Interviewer: A tyrosine, with its broad ring and polar tip, stands out on the helical surface we are discussing. It belongs to Cmr5, a bacterial protein associated with the CRISPR type III-B/RAMP module.

The target sequence is: MNNIEAVISKASFEIVKEKILDENQINKLLGILSTDGVYAMWVYAKSQKDIDEKKLLEKLKEILSIGKPLPNDNYDEYFQSVSEDLPKLLFLKQLLEKTLIYARYHARAMGD

The starting minibinder, 88 residues long, is: SSEEERRRQAKIIRKIIKIVEEPATIVQNAAKKVIKRIGKVQKEIKKSGGEEKKRLKKKLRKLLKRLFRLANVYSNLMMFKQELENML

Predicted structure:
Amino acid sequence: MNNIEAVISKASFEIVKEKILDENQINKLLGILSTDGVYAMWVYAKSQKDIDEKKLLEKLKEILSIGKPLPNDNYDEYFQSVSEDLPKLLFLKQLLEKTLIYARYHARAMGD
Amino acid sequence: SSEEERRRQAKIIRKIIKIVEEPATIVQNAAKKVIKRIGKVQKEIKKSGGEEKKRLKKKLRKLLKRLFRLANVYSNLMMFKQELENML
């Protein structure tokens, strides 16, 4: 199993390098994640036309799979399932927060 | 003795931990019910249009906020339980 810190670092860097999220989008997702939780953040990302949720999910795939196996292409089912396991949901929230915080650092560095 | 007092205190703390576990289970079960309602509303949204779809999206947002509040209650109970366990 890969080091979890390395998985987070890779995901955070690639999200910004491939321009999947910019700093404003990262700040918005962090805000929703903090106030409304993981499932709400996902519903928001899916609703935004300027966010390519499929590309975002591909970068987050290893993080999402730590708690539960990913179903093929049915991420609504995944988020429903992981939300039923509150300890795993809370752990996932922490991992996603860290990933987005690191991505924000990368976005700021690249936005020079 | 000092050792007897520590054992007595630990016994009390373990009883309090057991009391905390019951509401944690209740909150988990409530969250599962909310998730089932979320799933049903999402399916209805896919079949709907117009004003009905807007109304269902508002309902979905309310259910998602309720799920988050339940997760926060659970987190607070587990933090309290952990503080008690650290005293043992």
């Amino acid at each position: 199993m890969n080091n979890i810190e390395a998985v987070i670092s890779k995901a955070s860097f690639e999200i910004v390098k491939e321009k999947i999220l910019d700093e404003n989008q990262i700040n918005k997702l962090l805000g929703i994640l903090s106030t409304d939780g993981v499932y709400a953040m996902w519903v928001y990302a899916k609703s935004q036309k300027d966010i390519d949720e499929k590309k975002l999910l591909e970068k987050l795939k290893e993080i999402l799979s730590i708690g539960k196996p990913l179903p093929n292409d049915n991420y609504d089912e995944y988020f429903q399932s992981v939300s039923e396991d509150l300890p795993k949901l809370l752990f996932l929230k922490q991992l996603l927060e860290k990933t987005l915080i690191y991505a924000r650092y990368h976005a700021r560095a690249m936005g020079d | 003795s000092s050792e007897e007092e520590r054992r007595r205190q630990a016994k009390i703390i373990r009883k309090i931990i057991k009391i905390v576990e019951e509401p944690a289970t209740i909150v988990q079960n409530a969250a599962k019910k909310v998730i089932k309602r979320i799933g049903k509303v999402q399916k209805e949204i896919k079949k709907s249009g117009g004003e009905e779809k807007k109304r269902l999206k508002k309902k979905l947002r309310k259910l998602l906020k309720r799920l988050f509040r339940l997760a926060n209650v659970y987190s607070n109970l587990m933090m309290f339980k952990q503080e008690l366990e650290n005293m043992l």

What kind of evidence do we have?

Designer: Every structure and binding effect here is computed, and none is measured. Each design mutates the best binder so far, called the reference, and is compared with it. The first reference is the starting sequence, which has no reliable predicted placement on the target.

Interviewer: Could Ile35Gln and Ile38Val, in the binder's first helix, give it a tighter hold on the target?

Designer: No, the predicted hold is looser. One mutation makes a hydrophobic side chain polar and the other shortens one. Losing nonpolar surface may hurt, but neither binder is placed reliably enough to tell.

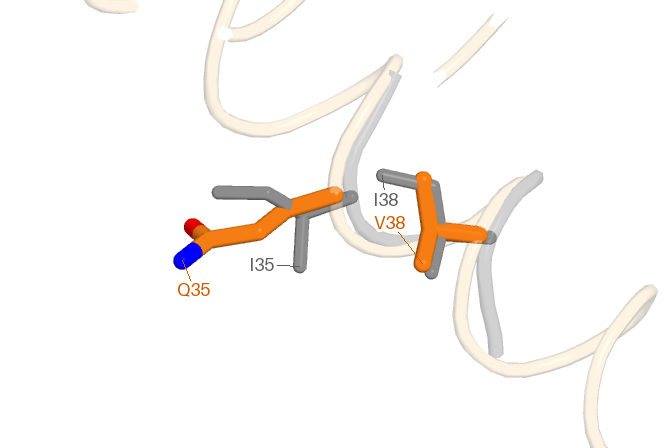
Ile35Gln and Ile38Val, with the old binder laid onto the new pose and no target residue near enough to draw; close-ups show old side chains in gray, new ones in orange and target residues in blue. Throughout, dashed lines are the polar contacts of just the one model drawn; the text counts only contacts that most of the models share.

Interviewer: How would Gln42Ser in the first helix and Phe68Gln in the second change engagement?

Designer: They weaken predicted engagement. Serine shortens a polar side chain, while glutamine replaces an aromatic ring with an amide. The binding position stays uncertain, so contacts offer no explanation.

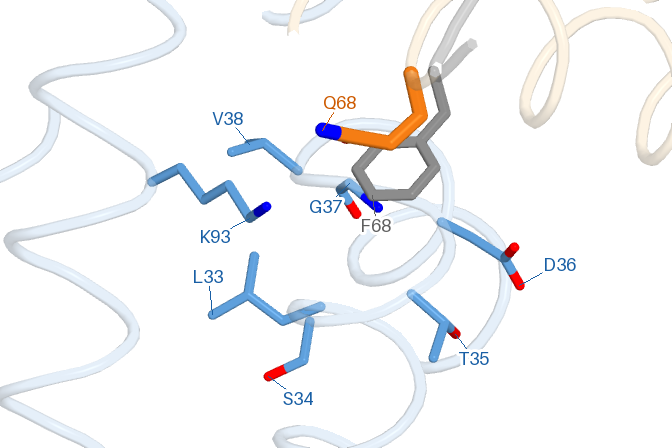
Phe68Gln, with target residues Leu33 through Val38 and Lys93.

Interviewer: Does Leu67Ile, in the second helix, reduce the binder's affinity?

Designer: Yes, predicted affinity decreases. Isoleucine matches leucine in size but branches nearer the backbone, which generally suits a helix less well. That is only a possible cause, since the pose remains unresolved.

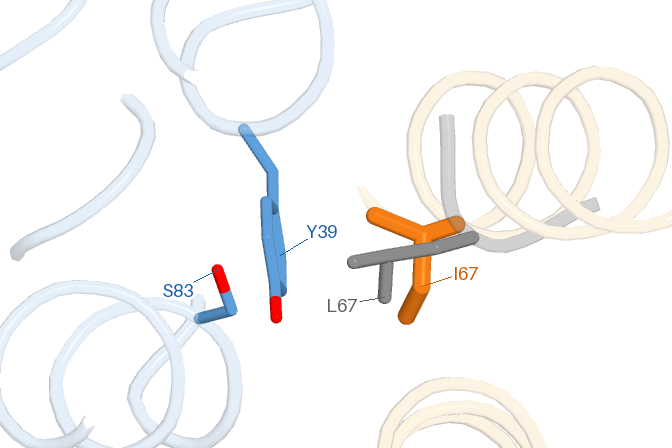
Leu67Ile beside target Tyr39 and Ser83.

Interviewer: Could Ile35Val with Leu67Phe tighten the hold?

Designer: No, the modelled hold loosens. Both positions stay hydrophobic, one shrinking and the other gaining a ring. No dependable interface appears, and the pair's effects cannot be separated.

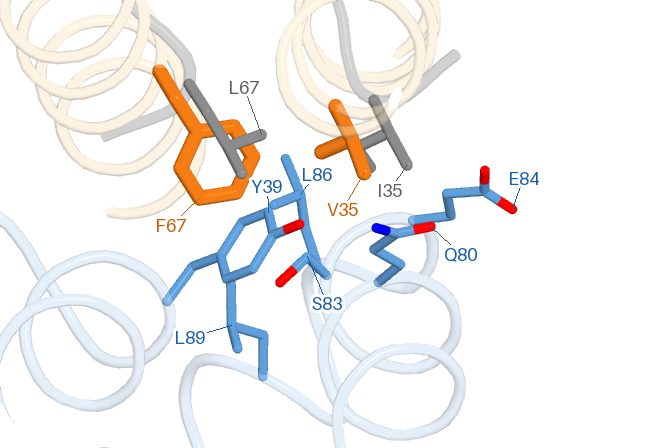
Ile35Val and Leu67Phe, with target residues including Tyr39, Gln80, Ser83 and Glu84.

Interviewer: How would Gln28Met and Gln42Ala affect engagement?

Designer: Engagement is predicted to weaken. Both remove an amide capable of hydrogen bonding from the first helix, though without a settled pose I cannot point to a broken bond.

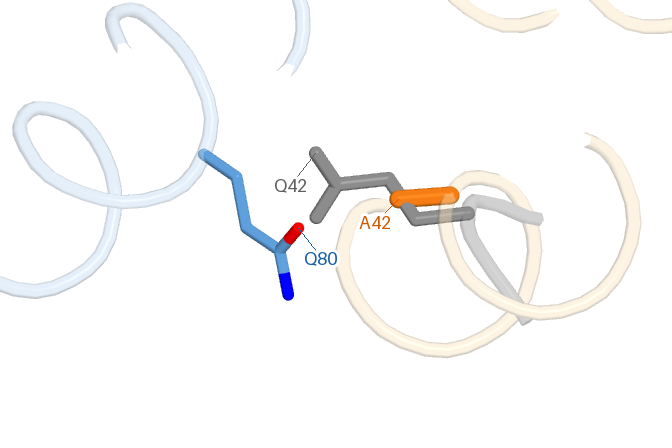
Gln42Ala near target Gln80, with the old binder laid onto the new pose.

Interviewer: Does Leu64Ile with Phe68Gln reduce affinity?

Designer: Yes, computed affinity falls. These positions lie a turn apart on the second helix. This is another setback involving the phenylalanine, but again it has a companion mutation and no trustworthy contacts.

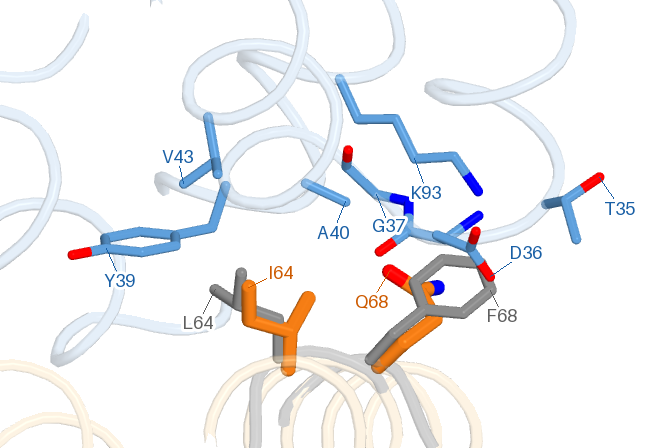
Phe68Gln and Leu64Ile, with target residues including Asp36, Tyr39, Ala40 and Val43.

Interviewer: Could Phe68Arg and Ala71Ile give a tighter hold?

Designer: No, a looser one is expected. The second helix trades a ring for a flexible positive side chain and gains bulk a turn further along. Where it meets the target remains unclear.

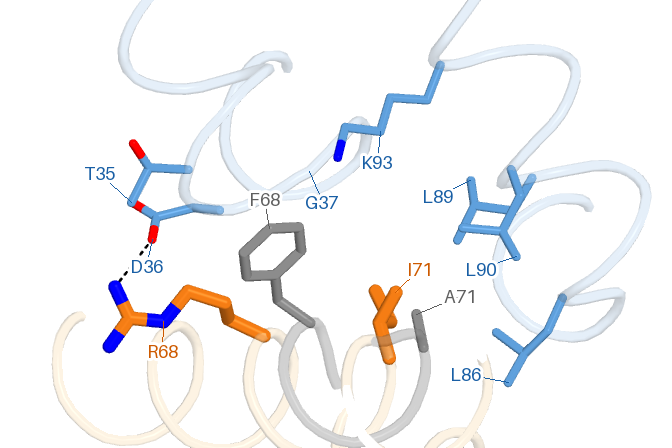
Phe68Arg and Ala71Ile, with target residues including Asp36, Leu86, Leu90 and Lys93.

Interviewer: How would Ala71Glu alone change engagement?

Designer: It leaves predicted engagement about the same. The added length and negative charge seem tolerated, although that says little while the binder lacks a defined position. The starting sequence remains the reference.

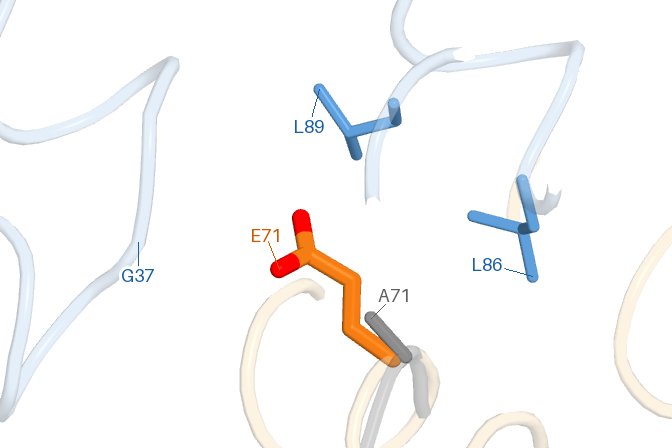
Ala71Glu near target Gly37, Leu86 and Leu89.

Interviewer: Do Leu67Val and Phe68Val reduce affinity?

Designer: Yes, affinity decreases in the prediction. Two neighbors become smaller and less favorable to a helix. Either property could matter, and the uncertain pose cannot distinguish them.

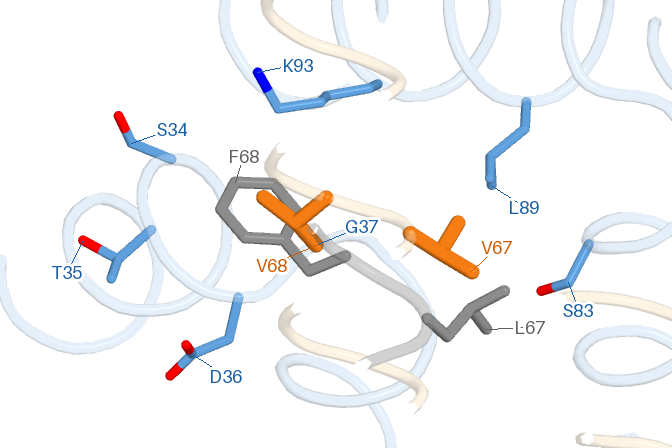
Phe68Val and Leu67Val, with target residues including Ser34 through Gly37 and Ser83.

Interviewer: Could Ile35Met and Gln42Met tighten the hold?

Designer: No, the computed hold is looser. Methionine is flexible and can adapt to many nonpolar surfaces, but this pair brings no convincing placement, so the cause stays open.

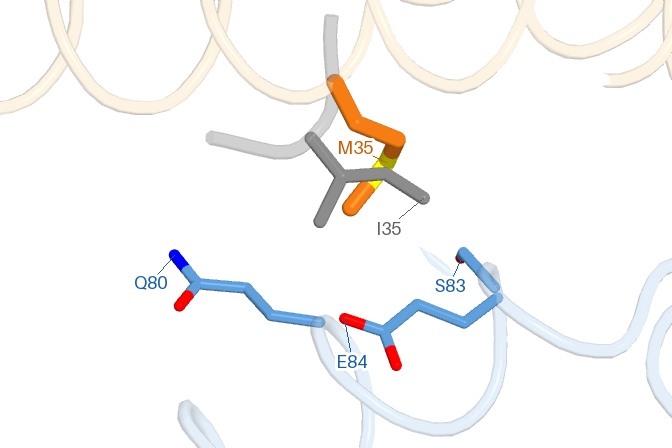
Ile35Met beside target Gln80, Ser83 and Glu84.

Interviewer: How would Gln42His with Ser75Ile change engagement?

Designer: It weakens modelled engagement. The first helix gains a polar ring and the second a bulky hydrophobic group, with no reliable contacts to account for the decline.

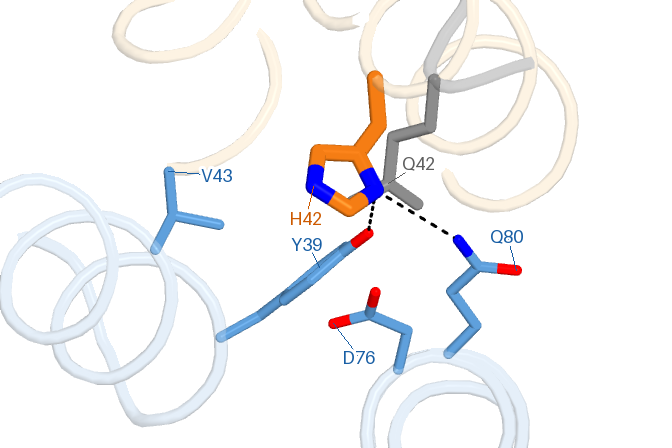
Gln42His with target Tyr39, Val43, Asp76 and Gln80.

Interviewer: Do Gly39Ala and Ser75Ala reduce affinity?

Designer: No, predicted affinity increases, and the binder now has a credible pose. Its Ala39, in the first helix, just grazes target Gln80, while its Ala75, in the second, rests against target Leu90.

Alanine favors helices more than glycine or serine does, and a methyl group suits a leucine neighbor better than a hydroxyl. Steadier helices and better packing may both contribute, so neither mutation gets sole credit. This design becomes the reference.

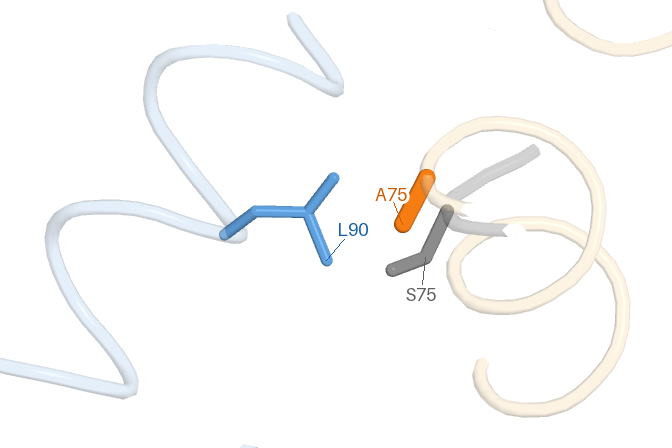
Ser75Ala beside target Leu90.

Interviewer: Could Ala39Val and Tyr74Leu tighten the hold?

Designer: No, the predicted hold is far looser, and the pose becomes unreliable again. In the reference, binder Tyr74 lies against target Leu86 and Pro87, and Ala39 lightly touches target Gln80. Leucine may fail to cover the surface the ring covers, or valine may crowd its surroundings. The reference stays.

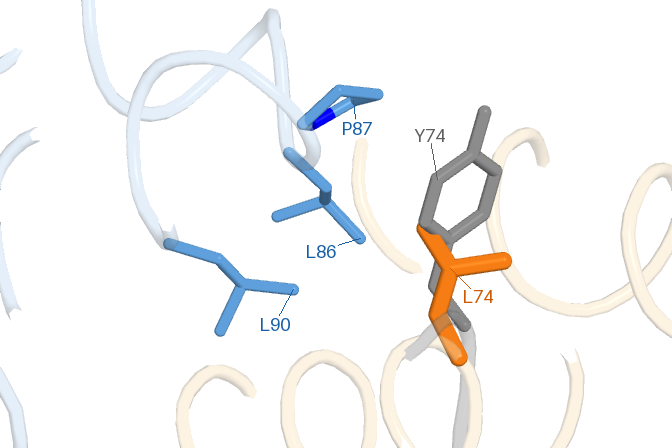
Tyr74Leu with target Leu86, Pro87 and Leu90.

Interviewer: How would Ser2Asp and Ile35Val change engagement?

Designer: They greatly strengthen predicted engagement, and this design becomes the reference. Binder position 2 makes no lasting target contact either way. Val35 sits against target Gln80, Ser83 and Glu84, just as isoleucine does.

The contact changes lie elsewhere. Binder Gln28 gains a hydrogen bond to the backbone of target Leu86, Lys36 forms a salt bridge with target Glu84, and Ala39 settles against target Gln80. Meanwhile, binder Gln42 loses its hydrogen bond to target Gln80, and Phe68 leaves target Lys93.

I infer that the smaller valine lets the first helix seat differently, though aspartate could also stabilize the start of that helix. Ile35Val also appears in the unsuccessful pairing with Leu67Phe, so its surroundings seem to matter.

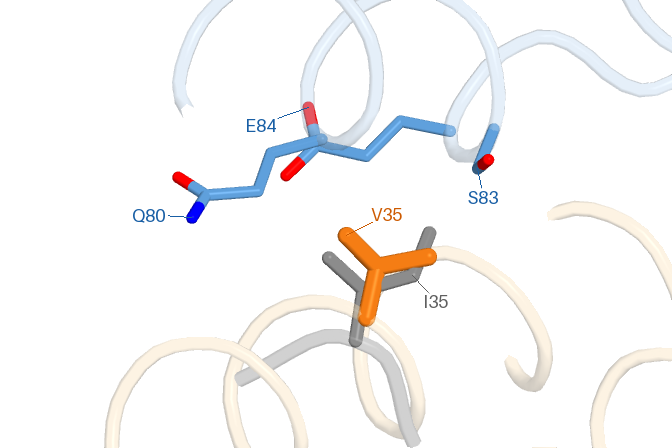
Ile35Val against target Gln80, Ser83 and Glu84.

Interviewer: Do Val35Ile and Ala39Gly reduce affinity?

Designer: Yes, computed affinity drops sharply. Isoleucine meets the same target residues as valine, but glycine only skims target Gln80. The binder loses the Gln28 hydrogen bond and the Lys36 salt bridge, while Gln42 and Phe68 regain their earlier partners.

Asp2 is still present, so it cannot maintain the favored arrangement alone. That suggests Val35, Ala39 or both help seat the helix, and the reference keeps them.

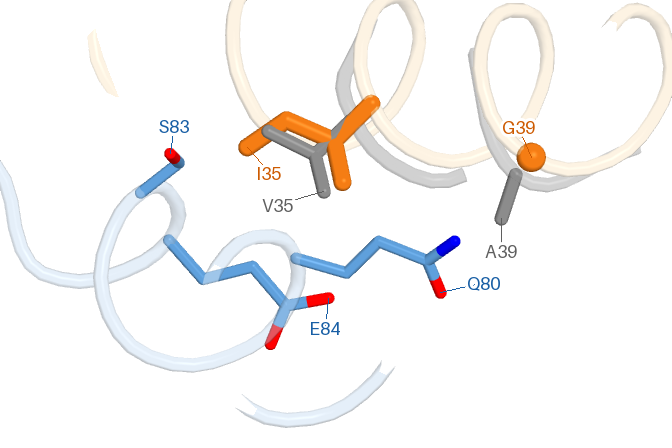
Val35Ile and Ala39Gly with target Gln80, Ser83 and Glu84.

Interviewer: Could Gln42Leu give a tighter hold?

Designer: Yes, the predicted hold is tighter. In the reference, binder Gln42 both leans on target Tyr39 and hydrogen bonds to it. Leucine gives up the bond, keeps the packing and reaches target Val43, which binder Leu64 stops touching.

A ring and a valine make a nonpolar patch, and covering it apparently outweighs the lost bond. The earlier serine, alanine, methionine and histidine all come with other mutations in poorly placed binders, so they are not clean comparisons. Leu42 joins the reference.

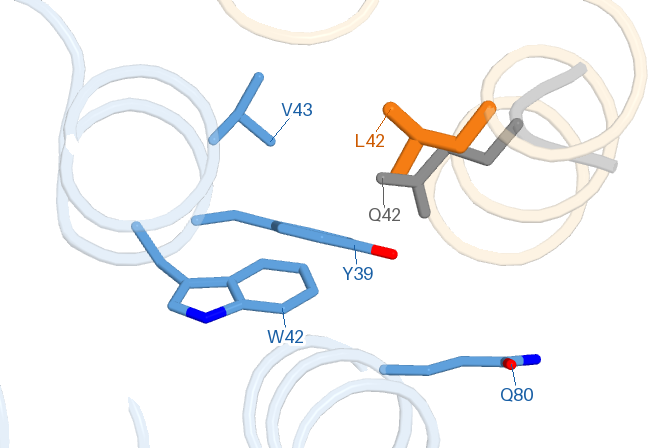
Gln42Leu with target Tyr39, Trp42, Val43 and Gln80.

Interviewer: How would Arg69Lys and Ala71Glu change engagement?

Designer: Predicted engagement is essentially unchanged. Binder position 69 stays positive and has no consistent target partner. Ala71 only brushes target Leu86 and Leu90, whereas glutamate lies against target Leu89. Binder Gln28 also picks up target Asp85, and Tyr74 picks up target Leu90.

These added contacts bring no clear benefit, perhaps because placing a charge beside leucines offsets them. Neither mutation is kept.

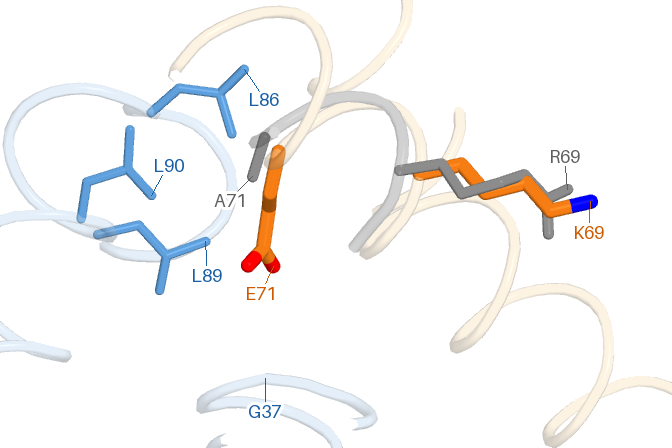
Ala71Glu and Arg69Lys, with target Gly37, Leu86, Leu89 and Leu90.

Interviewer: Does Asn29Asp reduce affinity?

Designer: No, modelled affinity holds steady. Neither side chain keeps contact with the target from this spot in the first helix, so the new charge probably has little to act on. The reference stays.

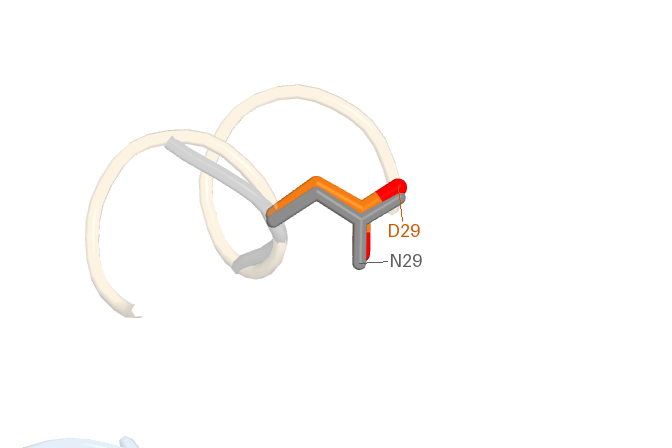
Asn29Asp, with no target residue near enough to draw.

Interviewer: Which design comes out best overall?

Designer: The one carrying Ser2Asp, Ile35Val, Gly39Ala, Gln42Leu and Ser75Ala. It is predicted to bind far better than the start, with a confidently modelled interface.

Its sequence is: SDEEERRRQAKIIRKIIKIVEEPATIVQNAAKKVVKRIAKVLKEIKKSGGEEKKRLKKKLRKLLKRLFRLANVYANLMMFKQELENML

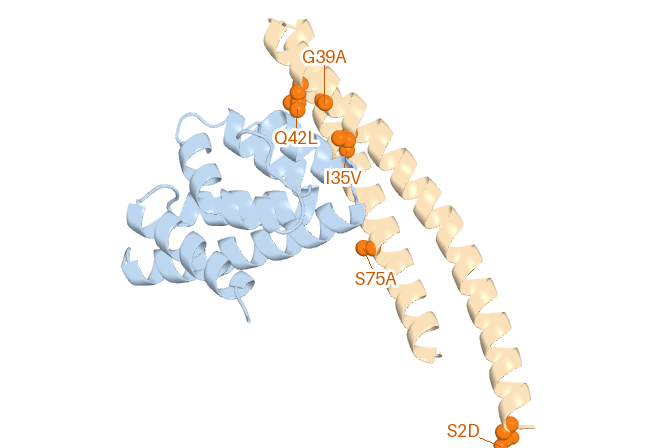
The whole final complex, with the target pale blue, the binder pale orange and side chains that differ from the start as orange spheres.

Interviewer: What does this target want from a binder?

Designer: The predictions favor hydrophobic cover for target Tyr39, supplied by binder Ile38, Leu42, Leu64 and Leu67. Leucine at 42, which also reaches target Val43, has the clearest individual support.

They favor small nonpolar residues along the target's stretch from Gln80 to Glu84, namely binder Val35 and Ala39. Further along, binder Ala31 meets target Leu86, Tyr74 covers Leu86 and Pro87, and Ala75 meets Leu90. Binder Phe68 spreads its ring across target Ser34 through Gly37.

Polar contacts complete the modelled interface. Binder Gln28 hydrogen bonds to the backbone of target Glu84 and Leu86, while binder Lys36 and Lys65 pair with target Glu84 and Asp36, respectively. Binder Lys46 sits near the target's own Lys46, a possible repulsion that remains untested.

The predictions argue against isoleucine at binder position 67 and against restoring Ile35 and Gly39 together. More tentatively, since those mutations come in pairs, they discourage removing the rings at 68 and 74. They favor small side chains where the helices need to settle, with larger nonpolar ones over the target's hydrophobic patches.